# Antibody Fv interface with the molybdopterin synthase sulfur carrier subunit

The target is a bacterial molybdopterin synthase sulfur carrier subunit.

Target sequence: MIQVKVKCFSQVKYVLGKDEMSLALEPGTTSAELEELVRNQAQGKLDKVTLRIAVNQKYIPAEIELKNGDEVAFIPPVQGG

Starting Fv, numbered sequentially along each chain: VH: QVQLQQSGPGLVKPSGTLSLTCAVSGASIKSKISGSWVRQSPGRGLEWIGGIRKSGSIYYSPSLKSRVTMSVDQPKNQFSLHLTSVTAADTAVYYCARLLVAIWYWGQGTLVTVSS VL: DIQLTQSPSSLSVSVGDRVTITCRASQALDNALAWYQQKPGKAPKLLLYAVDNLQSGVPSRFSGSGSGTDFTLTISSLQPEDFATYYCQHSSKELFFGGGTKVEIK

All structures and binding effects described here are computed rather than measured, and they may be mistaken.

## CDR loops near the target's N-terminus and glutamates

The first candidate combines light Asn31→Asp with light Ser92→Thr, and predicted binding is reduced. In the starting design, Asn31 in CDR-L1 hydrogen-bonds to the backbone of target Ser22, while Ser92 in CDR-L3 only grazes target Met1. Aspartate lacks the amide that lets asparagine donate a hydrogen bond, which may matter here. The candidate yields no reliable pose, however, and either swap could be responsible. The starting design remains the parent sequence.

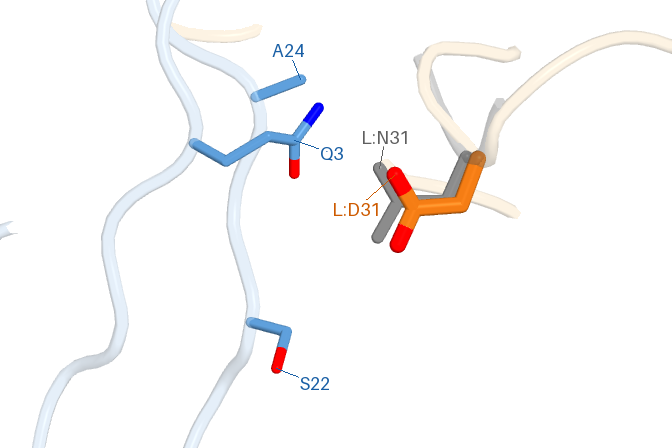
Light Asn31→Asp laid onto the parent's pose near target Gln3, Ser22 and Ala24, with the old side chain gray, the new one orange and target residues blue. Only one of the repeated predictions is pictured each time, with dashes for its possible hydrogen bonds; the text goes by what most predictions agree on, which may be fewer bonds.

Heavy Lys54→Pro is predicted to destabilize the complex. From CDR-H2, the lysine forms salt bridges with target Glu26 and Glu33 and rests against Gly28. Proline has neither the charge nor the reach to do this, and it also constrains the backbone. No dependable model of the complex emerges, which suggests that this acidic patch needs its basic partner. The lysine stays.

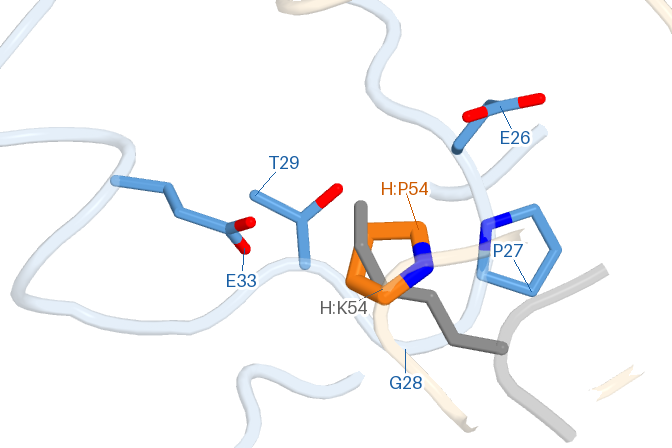
Heavy Lys54→Pro beside target Glu26, Gly28 and Glu33.

With heavy Ser28→Asn and light Ser92→Arg, predicted binding is essentially unchanged. Ser28 in CDR-H1 hydrogen-bonds to target Glu63, whereas the asparagine finds no lasting partner. Arg92 skims target Met1 much as the serine does. The bond to Glu63 appears dispensable in this pose, and neither swap is kept.

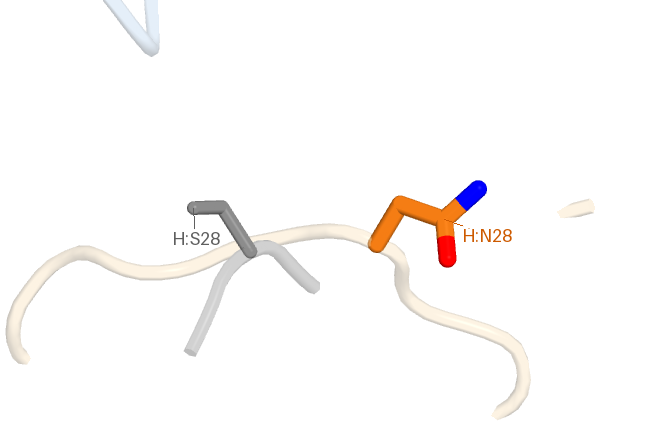
Heavy Ser28→Asn with the parent binder laid onto the new pose, where no target residue is close enough to draw.

Pairing heavy Lys30→Tyr with heavy Ile52→Arg leaves predicted affinity about where it was. Tyr30 in CDR-H1 preserves the lysine's packing against target Glu63 but loses its hydrogen bond to that residue's backbone. In CDR-H2, Arg52 only brushes target Glu26, as the isoleucine does. A positive charge near a glutamate apparently adds little unless the two actually pair, and the parent sequence stands.

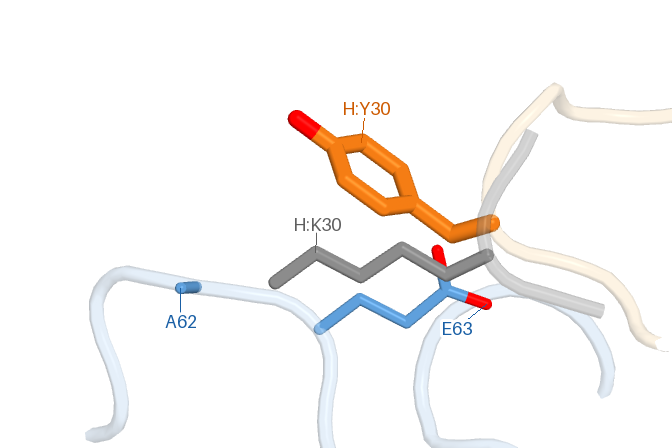
Heavy Lys30→Tyr next to target Ala62 and Glu63.

## CDR-H3 and the surrounding surface

Heavy Leu99→Gly together with light Tyr49→Lys is expected to hurt badly. Leu99 in CDR-H3 lies against target Glu26. Tyr49, a framework residue, packs against target Leu23 and Gln41 and also hydrogen-bonds to the latter. Glycine removes a side chain and loosens the loop, while lysine puts a charge where an aromatic ring covers a leucine. Either could explain why the complex cannot be modelled with confidence, and both are dropped.

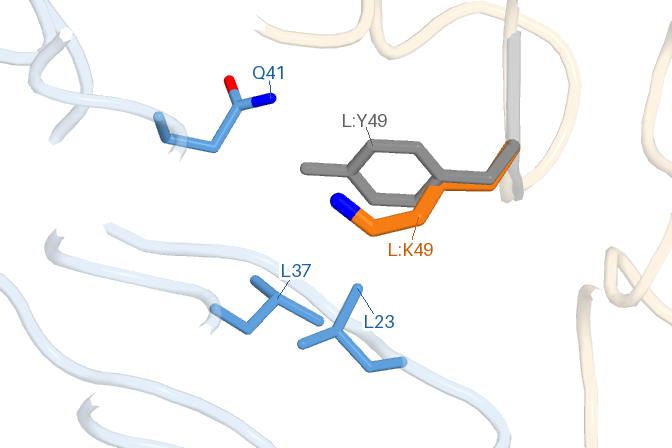
Light Tyr49→Lys laid onto the parent's pose among target Leu23, Leu37 and Gln41.

Light Ser91→Arg makes no appreciable difference to predicted binding. This CDR-L3 position trades the serine's packing against target Met1 for a salt bridge with target Glu26. That glutamate already pairs with heavy Lys54, so a further basic partner may offer too little to outweigh the lost packing. The serine is retained.

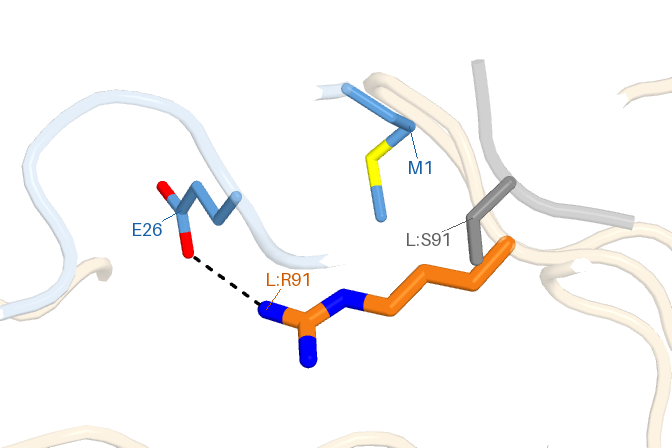
Light Ser91→Arg with target Met1 and Glu26.

The candidate carrying heavy Ser34→Gly comes out level with the parent sequence in the prediction. The CDR-H1 serine makes only glancing contact with target Glu26, and glycine makes none that persists. There seems to be little to lose here in this pose, and the swap is not adopted.

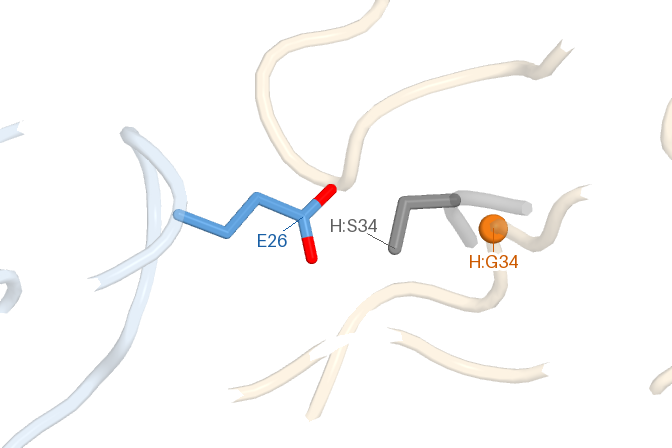
Heavy Ser34→Gly near target Glu26.

On making the swap heavy Trp104→Glu, predicted affinity decreases. The CDR-H3 tryptophan covers Leu37 and Asn40 on the target's helix, and the glutamate variant has no well-defined binding pose. A carboxylate is probably a poor substitute for a broad ring over a leucine, particularly on a helix that already carries Glu33 and Glu36. Trp104 remains.

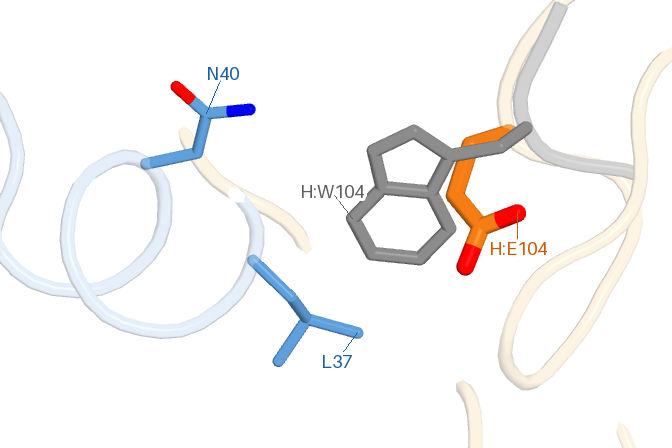
Heavy Trp104→Glu beside target Leu37 and Asn40.

Heavy Lys54→Arg with heavy Val101→Ala is predicted to stabilize the complex. Arg54 keeps both salt bridges, to target Glu26 and Glu33, and now packs against Glu26 and hydrogen-bonds to the backbone of Gly28. Its guanidinium group can serve several acceptors at once. In CDR-H3, Ala101 gives up the valine's packing against target Leu23, Leu25 and Leu37 but forms a backbone-to-backbone hydrogen bond with Glu26.

The Fv also shifts on the target. Heavy Leu99 reaches Met1, heavy Ile103 meets Leu37, and light Asn31 bonds to the backbone of Ala24. Meanwhile, heavy Lys30 leaves Glu63, heavy Arg98 loses its salt bridge to Glu33, and heavy Trp104 comes off Leu37. The smaller alanine may permit this resettling, but the two swaps cannot be credited separately. Both enter the parent sequence.

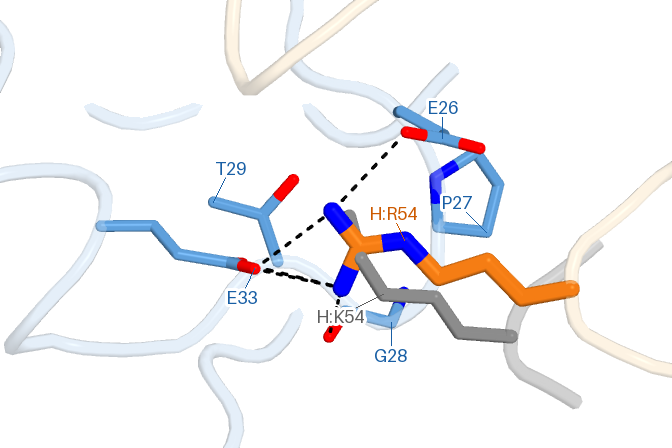
Heavy Lys54→Arg with target Glu26, Gly28 and Glu33.

Predicted binding is reduced by heavy Ile103→Arg. The CDR-H3 isoleucine packs against target Leu37, whereas the arginine lies against target Asn40 and hydrogen-bonds to it. The new polar contact seems not to repay the loss of nonpolar cover on the leucine, so Ile103 is kept.

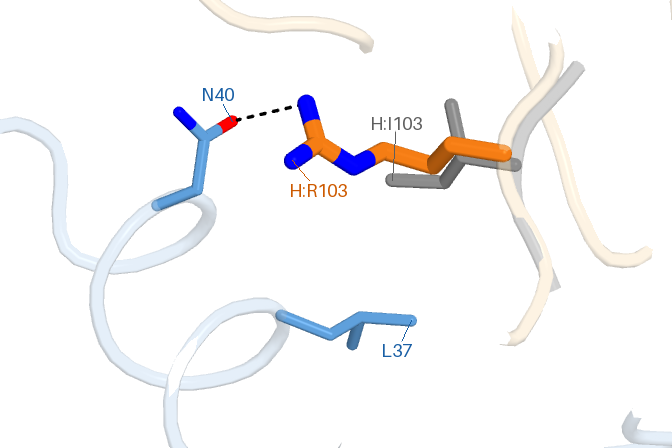
Heavy Ile103→Arg near target Leu37 and Asn40.

## CDR-H1, CDR-L1 and the face toward target Gln41

Combining heavy Lys30→Ser with light Asp30→Asn, the next candidate comes out ahead in the prediction. Neither lysine nor serine at heavy position 30 holds a steady contact with the target. In CDR-L1, the aspartate's hydrogen bond to target Gln3 gives way to faint contacts between the asparagine and target Met1, Gln3 and Ala24. Elsewhere, heavy Arg54 gains packing against Gly28, heavy Leu99 leaves Met1, and light Asn31 loses its bond to Ala24. These contacts do not explain the gain. Both swaps are carried forward.

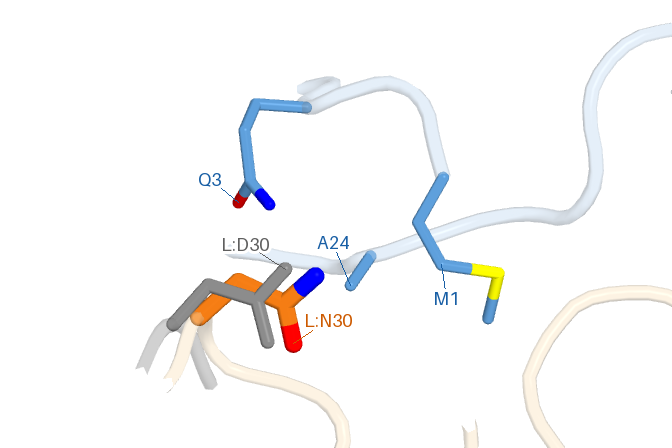
Light Asp30→Asn with target Met1, Gln3 and Ala24.

For light Tyr49→Thr plus light Ser56→Ile, predicted affinity decreases sharply. Tyr49 now spans target Leu23, Leu37 and Gln41, a surface that threonine is too short to cover. Ser56 in CDR-L2 sits against target Gln41 and Gln43 and bonds to Gln41 through its backbone, in a polar spot that isoleucine might crowd. With no trustworthy pose for the candidate, both explanations remain tentative. The parent sequence is retained.

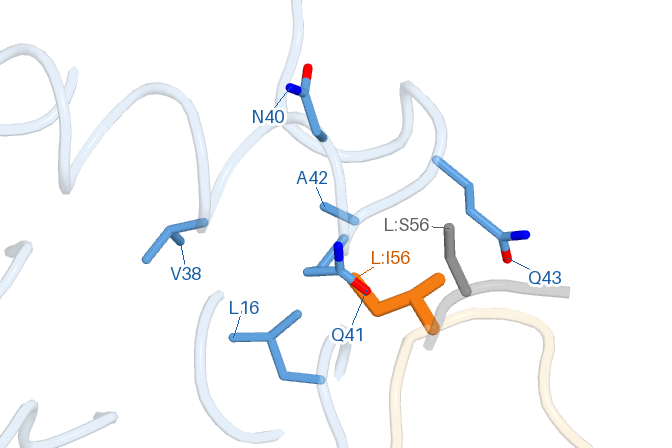
Light Ser56→Ile laid onto the parent's pose near target Asn40, Gln41 and Gln43.

Heavy Leu100→Gly with light Ser56→Thr is predicted to destabilize the complex severely. Leu100 in CDR-H3 packs against target Glu33, and glycine would remove that contact while making the loop more flexible. Threonine keeps the hydroxyl of Ser56 but adds a methyl group near target Gln41 and Gln43. The binding mode becomes uncertain, and the pair is discarded. Both replacements of Ser56 are β-branched, but each comes with another substantial swap, so its own sensitivity is unresolved.

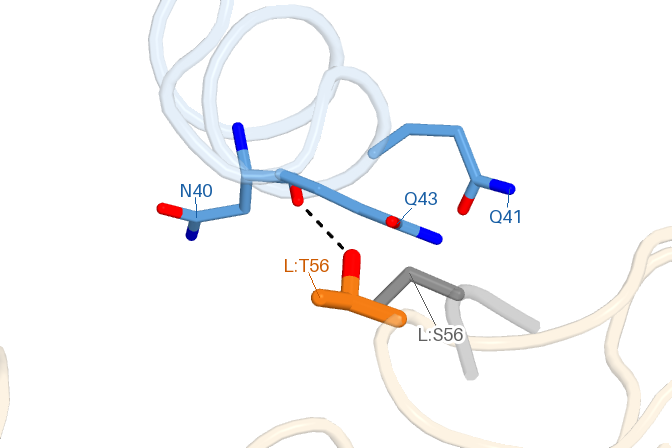
Light Ser56→Thr beside target Asn40, Gln41 and Gln43.

## Loops along the target's strand and helix

Light Asn31→Leu comes out behind in the prediction. In the parent sequence, the asparagine lightly touches target Gln3 and the strand from Ser22 to Ala24, while the leucine packs against Ser22. Heavy Leu99 regains Met1 and heavy Ala101 regains its backbone bond to Glu26, but heavy Arg54 loses its packing against Gly28. The exposed strand backbone may favor a neutral amide, which would also fit the earlier aspartate candidate, although the parent's faint contacts make this uncertain. Asn31 stays.

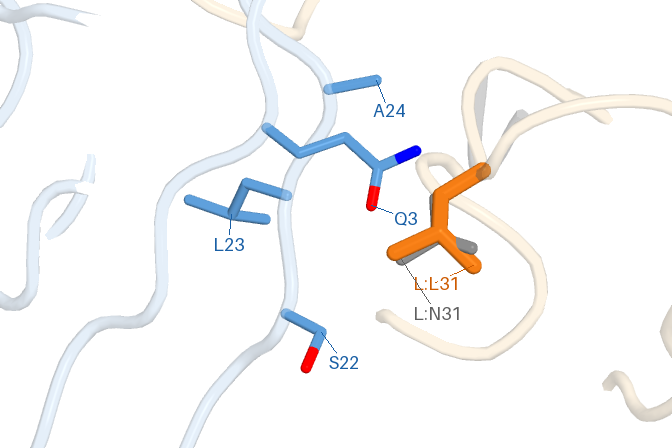
Light Asn31→Leu with target Gln3, Ser22, Leu23 and Ala24.

The swap heavy Ile29→Lys is expected to hurt considerably. This CDR-H1 isoleucine packs against Ala32 and Glu33 on the target's helix. The lysine makes no stable contact, despite the acidic surroundings, and renewed packing between heavy Leu99 and target Met1 does not compensate. A compact hydrophobic side chain probably matters more here than charge, and it may also support the loop's shape. The isoleucine is kept.

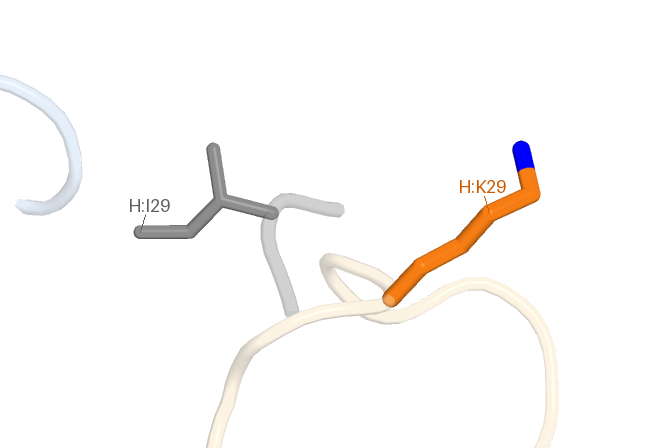
Heavy Ile29→Lys with the parent binder laid onto the new pose, where no target residue lies near enough to show.

When heavy Ala101→Ile is joined by light Asp30's successor swap, light Asn30→Ile, predicted binding is greatly reduced. Ala101 sits against target Leu37, and Asn30 only skims target Met1, Gln3 and Ala24. The candidate has no convincing pose. Valine fits at heavy position 101 in the starting pose, but the shifted interface may lack room for isoleucine. The light-chain swap, which removes a polar group at the rim, could also contribute. Neither is adopted.

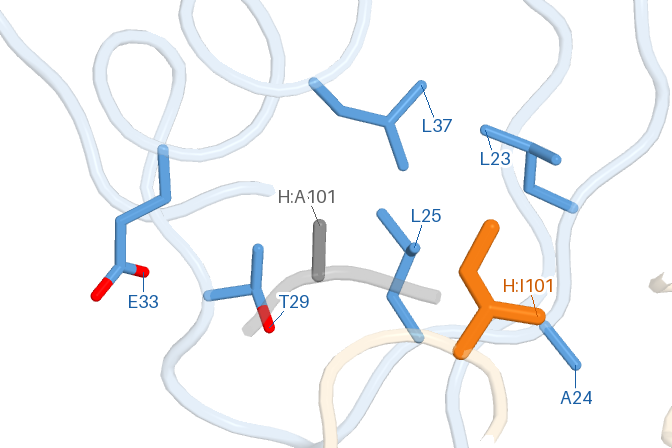
Heavy Ala101→Ile laid onto the parent's pose among target Leu23, Leu25, Glu33 and Leu37.

With light Ser91→Asp, predicted affinity increases. The serine by now only grazes target Met1, whereas the aspartate packs against it. Heavy Tyr105 gains a hydrogen bond to target Asn40 and light Asn31 recovers its bond to the Ala24 backbone, although heavy Arg54 loses its salt bridge to Glu26. Arginine at light position 91 makes no predicted difference in the earlier pose, so a simple charge rule is not established. Closer contact with Met1 and small adjustments elsewhere may account for the gain. The swap is kept.

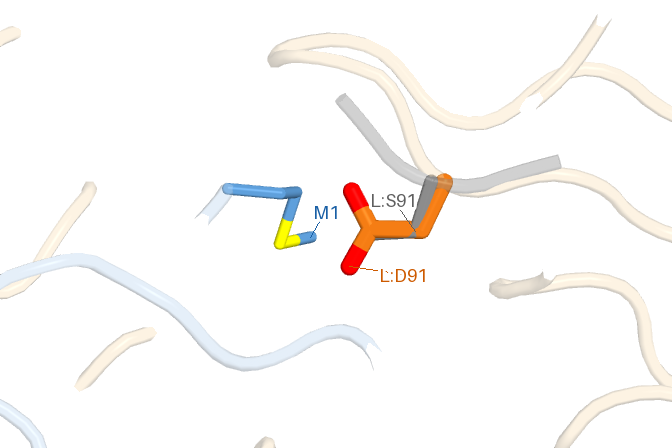
Light Ser91→Asp beside target Met1.

## The resulting interface and the target's preferences

The best design carries heavy Lys30→Ser, Lys54→Arg and Val101→Ala, together with light Asp30→Asn and Ser91→Asp. It comes out far ahead of the starting design in the prediction, and its interface is modelled with confidence.

Final Fv: VH: QVQLQQSGPGLVKPSGTLSLTCAVSGASISSKISGSWVRQSPGRGLEWIGGIRRSGSIYYSPSLKSRVTMSVDQPKNQFSLHLTSVTAADTAVYYCARLLAAIWYWGQGTLVTVSS VL: DIQLTQSPSSLSVSVGDRVTITCRASQALNNALAWYQQKPGKAPKLLLYAVDNLQSGVPSRFSGSGSGTDFTLTISSLQPEDFATYYCQHDSKELFFGGGTKVEIK

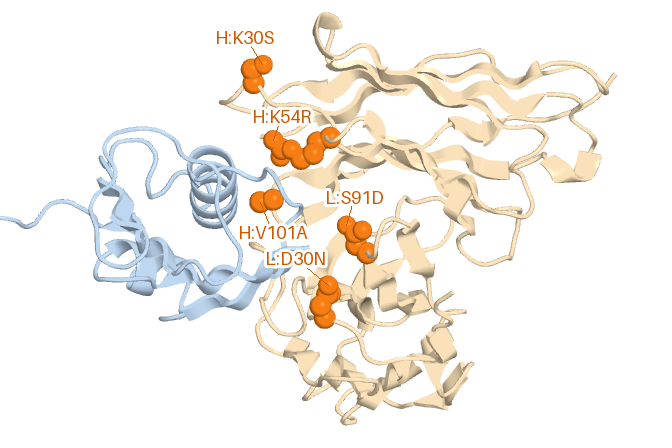
The whole final complex, with the target pale blue, the binder pale orange and side chains that differ from the start as orange spheres.

The predictions favor a binder that covers the target's nonpolar patch at Leu23 and Leu37 while pairing with the glutamates beside it. The cover comes from the aromatic ring of light Tyr49, which also reaches target Met21 and Gln41, and from heavy Ala101, Ala102 and Ile103. Hydrophobic heavy Ile29, Leu99 and Leu100 extend the packing over target Ala32 and the sides of Glu26, Glu33 and Glu36. Long basic side chains suit the acidic patch: in the final model, heavy Arg53 pairs with Glu26, and heavy Arg54 pairs with Glu33 and bonds to the Gly28 backbone.

At the edges, the predictions favor compact polar residues. Light Asn31 bonds to the backbone of target Ser22 and Ala24, light Ser56 fits against Gln41 and Gln43, and light Asp91 meets Met1. Heavy Ser28, Ser31 and Ser34 hydrogen-bond to target Glu36, Glu33 and Glu26, respectively, although swaps at positions 28 and 34 make little predicted difference in the starting pose.

The single swaps argue against charged residues at heavy positions 29, 103 and 104, proline at heavy 54, and leucine at light 31. Paired swaps suggest, less firmly, avoiding glycine at heavy 99 or 100, extra bulk at heavy 101 or light 56, and loss of the ring at light 49. Adding arginines merely because the target is acidic brings no predicted benefit.